Substitutions in a nanobody against a CoA-binding protein

The target is a CoA-binding protein from a Gemmatimonadota bacterium.

Target sequence: MGEVHHIAVVGLSRNLEKPARRVPSYLAAKGYDVIPVNPNAERLLGRVSSPNLESVKGTIDLVLIFRPDADAGSLIEQAVHHPEKPAIWLQTGIRSVPEVDAARAEGRTVVQDLCIFRVHRALMD

Starting nanobody, numbered sequentially along the chain: QVQLQESGGGLVQAGGSLRLSCAASGSISSDSIVGWYRQAPGKQREFVAISVIGIAFHAGSVKGRFTISRDNAKNTVYLQMNSLEPEDTAVYYCNVFRGTPAYWGQGTQVTVSA

This is the structural model for those sequences.
């Protein structure tokens, strides 16, 4: 498993108070390449925001998802079929068991219902 | 109680490779976070690598050289160490995190000679 560096963040928020903004901001400050994916914003974190995951070009090591359960399944399937074959991470409170099981059966690495910020702070410090 | 046993340490020349193993006495859930840490003489224990359900993170000082992996069928965690440097000399410890206090192994000594 190579180093996680290029992180496409689906549902990156403009709202400074939300985890969907605070967590990606933390990752950017730690030196990760945070690629915003949000159809409702032109720019986020000083970067041009992609309207969808399919339009993200270049290397993607991880897709980090801040979208509700109702949207998560479709996003997992998009990530599974993405040419870069990224790993998939669903943030706290987000579960999509059938799609997670299907992605794992196709050999993809999937984390669900876990906060990448809390893991990073607790275990890498 | 799950007990962990590290193995695979030893003396190796700079530029060499070692593979550390961490065998668990009981079942390790696939959802567990597993990790490797090290402690050099006179220093505090430091992070080397973790695997979060197959997603790996490595310390900057070892990235590109060390790779954490896991074999669930064998209930074993590995650390492949390539391009070893004298600064990698330490006792290496594995750990398992299951939402409760971590389980630690006994450690295995790795010594890298110039």
């Amino acid at each position: 498993m190579g180093e996680v560096h290029h992180i496409a963040v689906v549902g990156l928020s403009r709202n400074l108070e939300k985890p969907a903004r605070r967590v990606p901001s933390y990752l950017a400050a730690k030196g990760y390449d945070v690629i915003p994916v949000n159809p409702n914003a032109e720019r986020l974190l000083g970067r041009v925001s992609s309207p969808n995951l399919e339009s993200v070009k270049g290397t993607i090591d991880l897709v980090l998802i801040f979208r509700p359960d109702a949207d998560a399944g479709s996003l997992i399937e998009q990530a599974v079929h993405h040419p870069e074959k990224p790993a998939i991470w669903l943030q706290t409170g987000i579960r999509s068991v059938p799609e997670v099981d299907a992605a794992r059966a196709e050999g993809r690495t999937v984390v669900q219902d876990l906060c990448i910020f809390r893991v990073h702070r607790a275990l890498m410090d | 109680q799950v007990q962990l046993q590290e193995s695979g340490g030893g003396l190796v020349q700079a530029g060499g490779s070692l593979r550390l193993s961490c065998a668990a006495s009981g079942s390790i859930s696939s959802d567990s976070i597993v990790g490797w840490y090290r402690q050099a003489p006179g220093k505090q224990r430091e992070f080397v690598a973790i695997s979060v359900i197959g997603i790996a993170f490595h310390a900057g000082s070892v990235k590109g050289r060390f790779t954490i992996s896991r074999d669930n069928a064998k209930n074993t965690v590995y650390l492949q160490m390539n391009s070893l440097e004298p600064e990698d000399t330490a006792v290496y410890y594995c750990n398992v995190f299951r939402g409760t206090p971590a389980y630690w192994g006994q450690g295995t000594q790795v010594t890298v000679s110039a």

Nothing here is measured: all structures and effects on binding are computed predictions.

Step 1. Would changing the binder's Ile55 to Leu and Phe57 to Ile, both in CDR2, hurt its grip on the target?

Prediction: Yes, it would weaken binding greatly. In the starting design, Ile55 lies against the target's Ala87, Trp89, Thr109 and Val111, and Phe57 against its Val4, Trp89 and Met124. The variant cannot be placed reliably, perhaps because this largely nonpolar surface needs the broad ring at 57. The starting design remains the incumbent, the best so far, on which the next step builds.

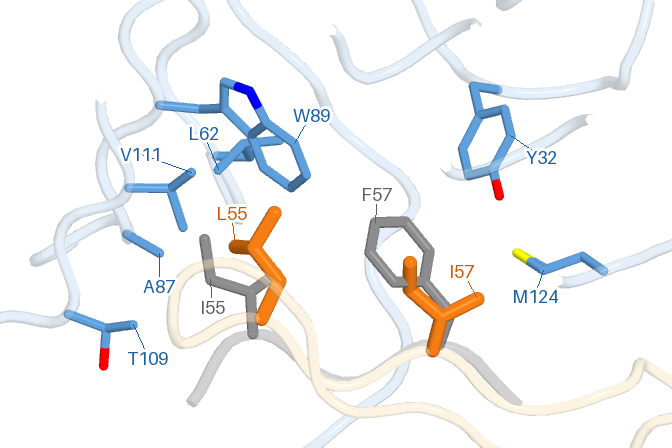
Ile55 to Leu and Phe57 to Ile are overlaid on the incumbent's pose near target Trp89 and Met124, with old side chains gray, new ones orange and target residues blue. Each close-up shows one of several predicted models, with close polar atoms joined by dashes; the text counts only contacts that most of the models share.

Step 2. Is the effect on affinity of Ile33 to Leu in CDR1, with Val52 to Thr in CDR2, positive, negative, or null?

Prediction: About null, so the incumbent stays. Residue 33 keeps the target's Val119 but trades Leu123 for Trp89 and Leu114, while residue 52 leaves target Trp89 and Val111 for Thr109. The binder shifts and its Asp31 forms a salt bridge with target Arg104, which may offset packing lost elsewhere.

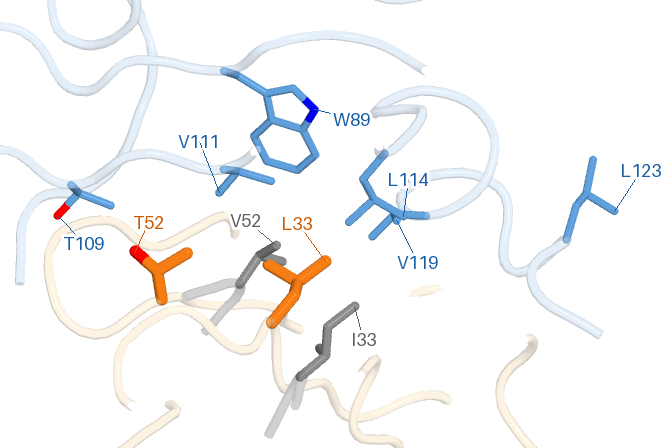
Ile33 to Leu and Val52 to Thr appear with target Trp89, Thr109, Leu114 and Val119.

Step 3. How would binding shift if the binder took on Ile33 to Met and Gly54 to Phe?

Prediction: It would likely weaken sharply. Phe54 gains a backbone hydrogen bond with target Gly2, but the pose moves, and binder residues 33, 37 and 50 all lose target Leu123. The new contacts apparently fail to repay the losses.

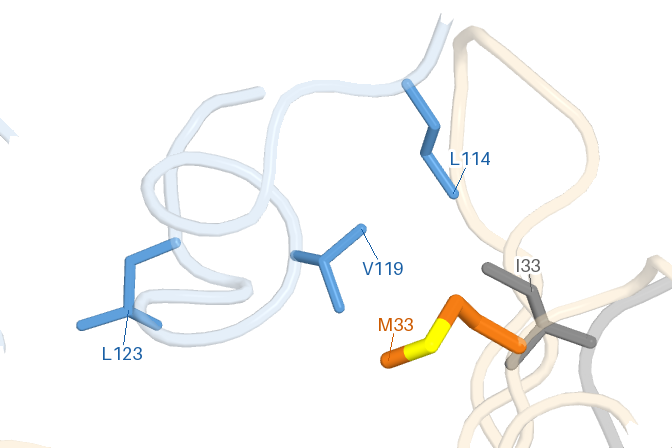
Ile33 to Met is shown beside target Leu114, Val119 and Leu123.

Step 4. What is the verdict on Gly54 to Leu with Ala56 to Lys, both in CDR2: a help, a hindrance, or neither for binding?

Prediction: A help, and both substitutions enter the incumbent. Where Ala56 only grazes target Gly2 and Val4, Lys56 makes backbone-to-backbone hydrogen bonds with both. Leu54, like the glycine before it, has little contact. Since the new bonds do not use lysine's charge, the pair may work by settling the CDR2 backbone alongside the target's N-terminal segment.

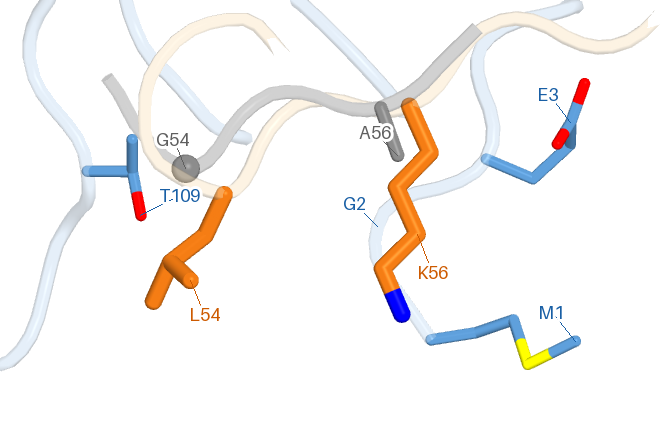
Gly54 to Leu and Ala56 to Lys appear with target Met1, Gly2, Glu3 and Thr109.

Step 5. Would Leu54 to Glu, together with Phe97 to Arg in CDR3, loosen the binder's hold?

Prediction: Yes, severely, and neither is kept. Phe97 rests on target Leu123, whereas Arg97 merely brushes that residue and Arg118. Glu54 remains at the fringe, and the binder's Val52 and Ile53 lose target Val111. Nonpolar packing seems to be surrendered with no polar bond in return.

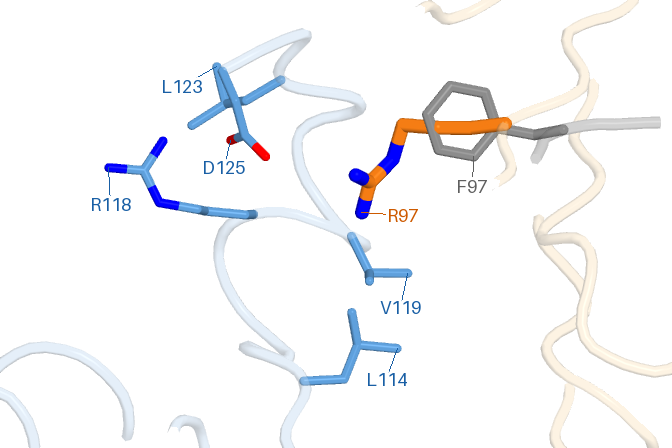
Phe97 to Arg is shown near target Arg118, Leu123 and Asp125.

Step 6. Is the effect of Ile55 to Leu with Phe97 to Arg on affinity positive, negative, or null?

Prediction: Positive, and both are carried forward. Leu55 keeps the target's Ala87, Trp89 and Thr109 and adds Val4. Arg97 replaces ring packing on target Leu123 with a hydrogen bond to its backbone and a salt bridge to Asp125. The pose shifts, bringing binder Tyr37 to the backbone of target Val119 and binder Phe47 onto target His120. Each substitution has already appeared in a losing pair, so its value seems to depend on its partner.

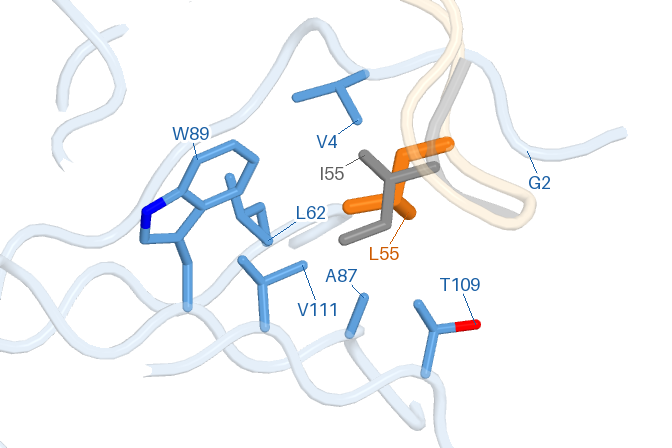
Ile55 to Leu sits among target Val4, Ala87, Trp89 and Thr109.

Step 7. How would binding respond to Ile33 to Tyr and Lys56 to Leu?

Prediction: It would probably fall a long way. Leu56 preserves the backbone bonds and adds contact with target Met1 and Gly2, but residue 33 moves from target Val119 to Leu114. Binder Arg97 also loses its bond to target Leu123. The bulky tyrosine may fit poorly beside Val119, though it is not tested alone.

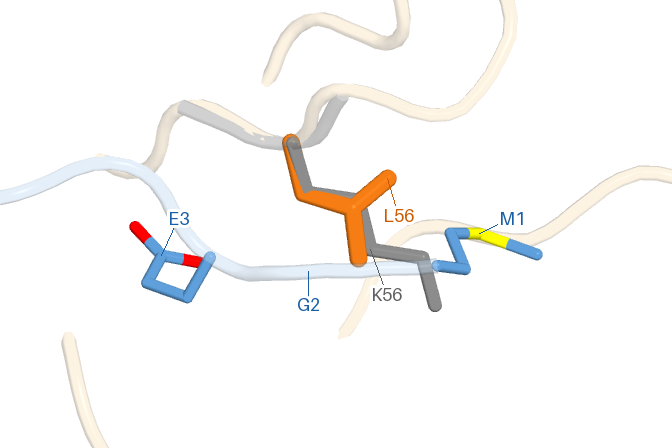
Lys56 to Leu is drawn with target Met1, Gly2 and Glu3.

Step 8. Are Val52 to Ile, Leu54 to Arg and, in CDR3, Pro101 to Leu a help, a hindrance, or neither?

Prediction: A hindrance. Ile52 adds target Val111 to its Trp89 contact, and Arg54 hydrogen bonds to target Thr109 and the Gly107 backbone. However, Leu101 has no lasting contact, binder Ile50 and Phe57 lose target His120, and Arg97 loses its backbone partner. Local gains appear to be outweighed by losses elsewhere.

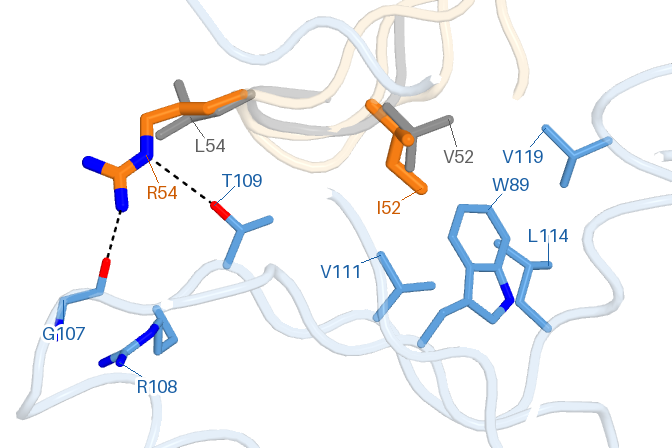
Val52 to Ile and Leu54 to Arg appear with target Trp89, Gly107, Thr109 and Val111.

Step 9. Would a variant with Ile53 to Ser, Phe57 to Asn and Ala102 to Phe grip the target less well?

Prediction: Yes, far less well, and no dependable pose emerges. The incumbent's Phe57 nestles among target Val4, Tyr32, Leu62, Trp89, Ile116 and His120, while its Ile53 meets target Thr109 and its Ala102 skims target Met124. A small polar asparagine is plausibly a poor filler for the ring's pocket, though the other changes may contribute.

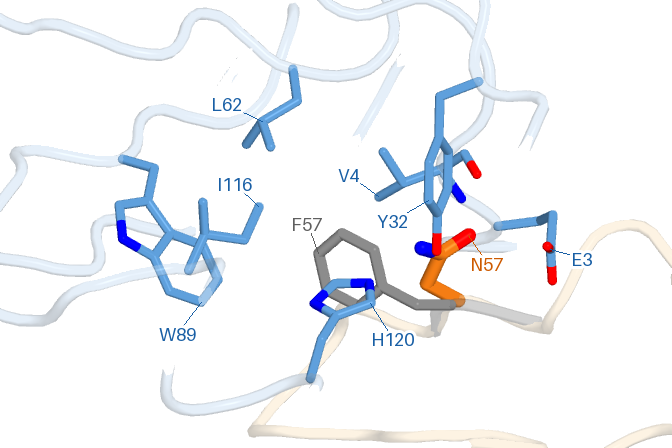
Phe57 to Asn is overlaid on the incumbent's pose among target Val4, Tyr32, Trp89 and His120.

Step 10. Is the combined effect of Ile33 to Thr, Ile50 to Ala and Leu55 to Pro positive, negative, or null?

Prediction: Strongly negative, with no trustworthy placement of the binder. Ile33 and Ile50 both cover target Val119, and Leu55 reaches the target strand carrying Ala87 and Trp89. Shrinking all three probably strips away nonpolar contact, and proline may also distort the CDR2 backbone.

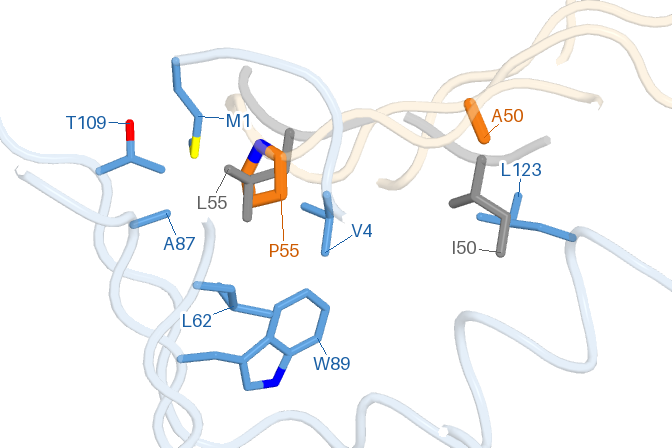
Leu55 to Pro and Ile50 to Ala appear with target Val4, Ala87, Trp89 and Leu123.

Step 11. How would binding shift with Lys56 to Ile, His58 to Tyr and Arg97 to Glu?

Prediction: It would likely weaken greatly. Ile56 retains the backbone bonds, but Tyr58 lacks histidine's hydrogen bond to target Glu3, making a backbone bond to target Tyr32 instead. Glu97 pairs with target Arg118 and gives up Leu123 and Asp125. A new salt bridge evidently need not make up for the bonds it displaces.

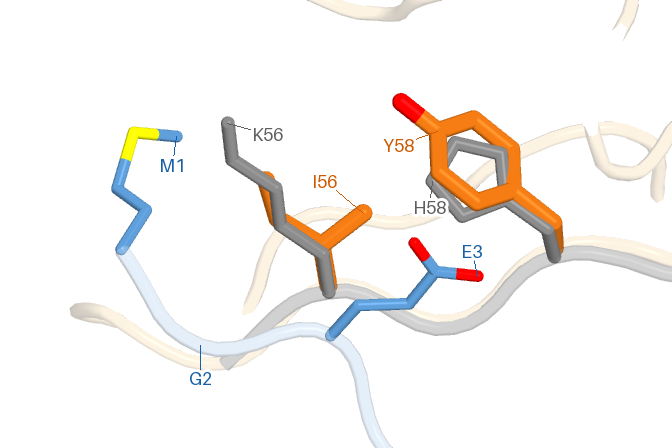
Lys56 to Ile and His58 to Tyr are shown with target Met1, Gly2 and Glu3.

Step 12. What is the verdict on Ile33 to Val, Leu55 to Phe and Phe57 to Leu: help, hindrance, or neither?

Prediction: A major hindrance. The variant has no reliable pose from which to read new contacts. All three side chains stay hydrophobic, which suggests that shape matters too: a ring at 55 apparently cannot stand in for one at 57, although both positions border target Trp89 in the incumbent.

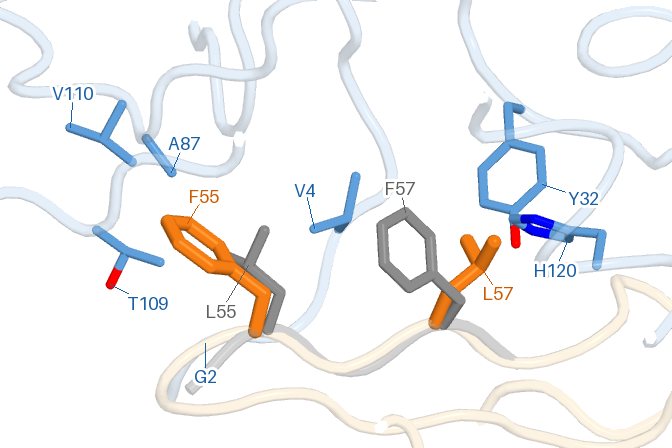
Leu55 to Phe and Phe57 to Leu are overlaid on the incumbent's pose near target Val4, Tyr32, Ala87 and His120.

Step 13. Would Val52 to Ile, Leu54 to Glu and Gly99 to Asp hurt the binder's grip?

Prediction: Yes, badly. Ile52 again adds target Val111, and Glu54 gains a hydrogen bond to target Thr109. Position 99 in CDR3 makes no stable contact before or after. Binder Phe57 loses target His120, as in the other Ile52 variant, but the contacts do not fully explain so large a drop.

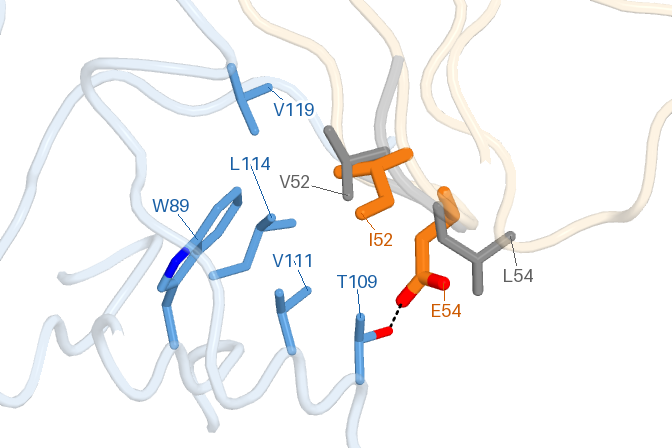
Val52 to Ile and Leu54 to Glu appear with target Trp89, Thr109 and Val111.

Step 14. Is the effect of Lys56 to Val with Phe57 to Thr positive, negative, or null?

Prediction: Very negative, leaving the binder's position uncertain. Other side chains at 56 preserve the backbone bonds to target Gly2 and Val4, so suspicion falls mainly on threonine, which is probably too short to span the pocket from target Trp89 to His120.

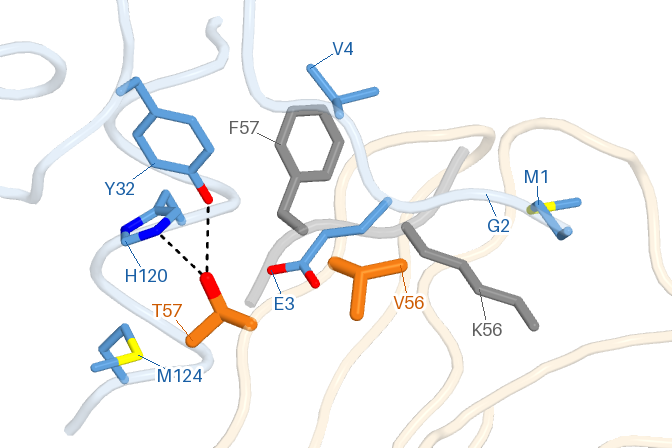
Lys56 to Val and Phe57 to Thr are drawn with target Gly2, Val4, Tyr32 and His120.

Step 15. How would binding change if the binder took on Leu54 to Trp and Pro101 to Val?

Prediction: It would likely weaken. Both positions remain in only glancing contact, so the larger side chains seem to buy little. Binder Arg97 and Ala102 come to rest on target Met124, but Arg97 loses both polar links, to target Leu123 and Asp125, which may account for the decline.

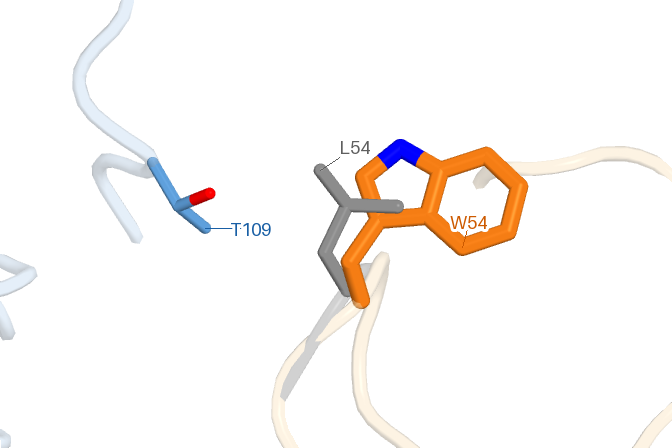
Leu54 to Trp is shown near target Thr109.

Step 16. Are Leu54 to Glu, Lys56 to Thr and Pro101 to Ser a help, a hindrance, or neither?

Prediction: A help, and all three join the incumbent. Glu54 lies against target Thr109 and hydrogen bonds to it, which leucine's side chain cannot do. Thr56 keeps the backbone pairing, and Ser101 only grazes target Met124, which binder Arg97 and Ala102 now touch. Arg97 loses its salt bridge but keeps its hydrogen bond, and Leu55 leaves target Trp89. Glu54 makes the same bond in step 13, so that bond alone cannot explain the gain.

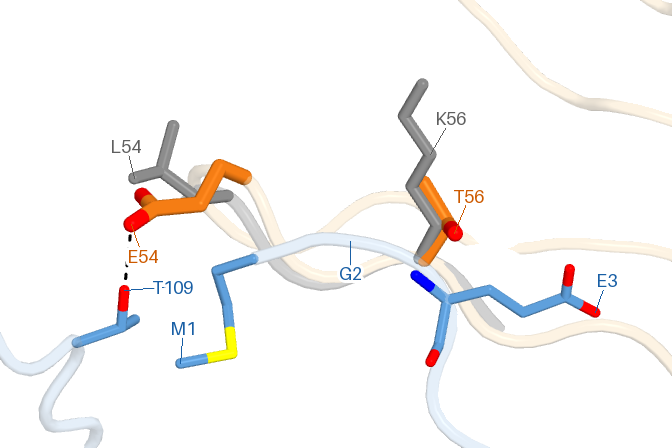
Leu54 to Glu and Lys56 to Thr appear with target Gly2, Glu3 and Thr109.

Step 17. Would Arg97 to Asp with Ser101 to Ile weaken the binder's hold?

Prediction: Yes, drastically, with no credible pose, so the incumbent stands. Ser101 is peripheral, whereas Arg97 bonds to the backbone of target Leu123 and leans on Met124. Aspartate lacks arginine's reach and hydrogen bond donors, and target Asp125 may repel it.

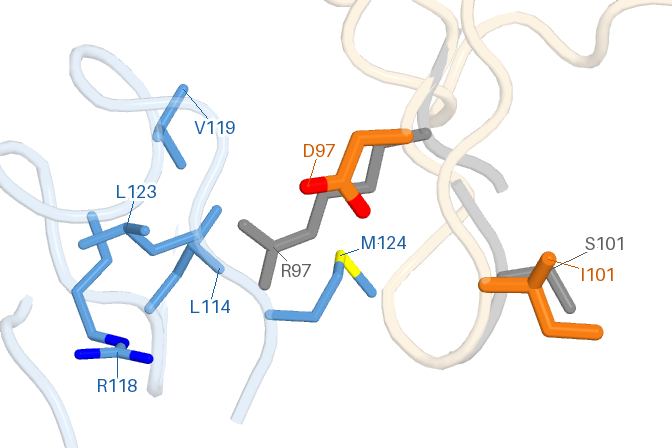
Arg97 to Asp and Ser101 to Ile are overlaid on the incumbent's pose near target Arg118, Leu123 and Met124.

The best design overall comes from step 16 and is predicted to bind far better than the start. It carries Gly54 to Glu, Ile55 to Leu, Ala56 to Thr, Phe97 to Arg and Pro101 to Ser.

Final sequence: QVQLQESGGGLVQAGGSLRLSCAASGSISSDSIVGWYRQAPGKQREFVAISVIELTFHAGSVKGRFTISRDNAKNTVYLQMNSLEPEDTAVYYCNVRRGTSAYWGQGTQVTVSA

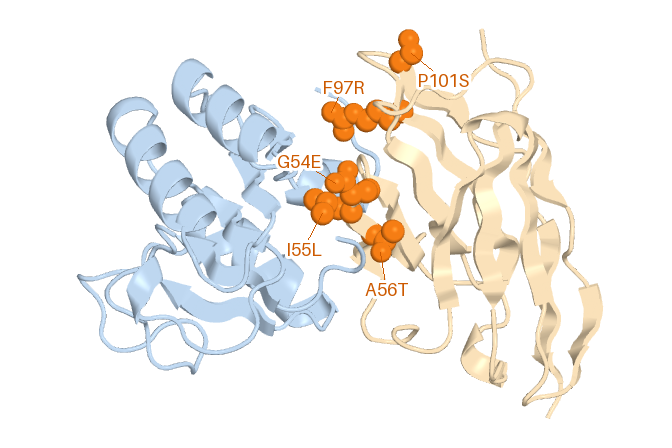
The final complex has the target in pale blue and the binder in pale orange, with side chains that differ from the start as orange spheres.

The predictions favor a binder centered on CDR2, with an aromatic Phe57 in the pocket lined by target Val4, Tyr32, Leu62, Trp89, Ile116 and His120. Around it they favor aliphatic side chains: Leu55 by target Val4 and Ala87, Val52 on target Trp89, and Ile33 and Ile50 on target Val119. The framework's Tyr37 and Phe47 engage the same helix at target Val119 and His120.

The favored polar contacts join the backbone of binder residue 56 to target Gly2 and Val4, His58 to target Glu3, and Arg97 to the backbone of target Leu123. Lysine or threonine suits position 56, glutamate suits 54 only in some combinations, and the salt bridge to target Asp125 appears dispensable.

The predictions disfavor smaller nonaromatic residues at 57, acids at 97, and new contacts that come at the cost of those with target His120 or Leu123. Because every step changes several residues together, these preferences are inferences from combinations.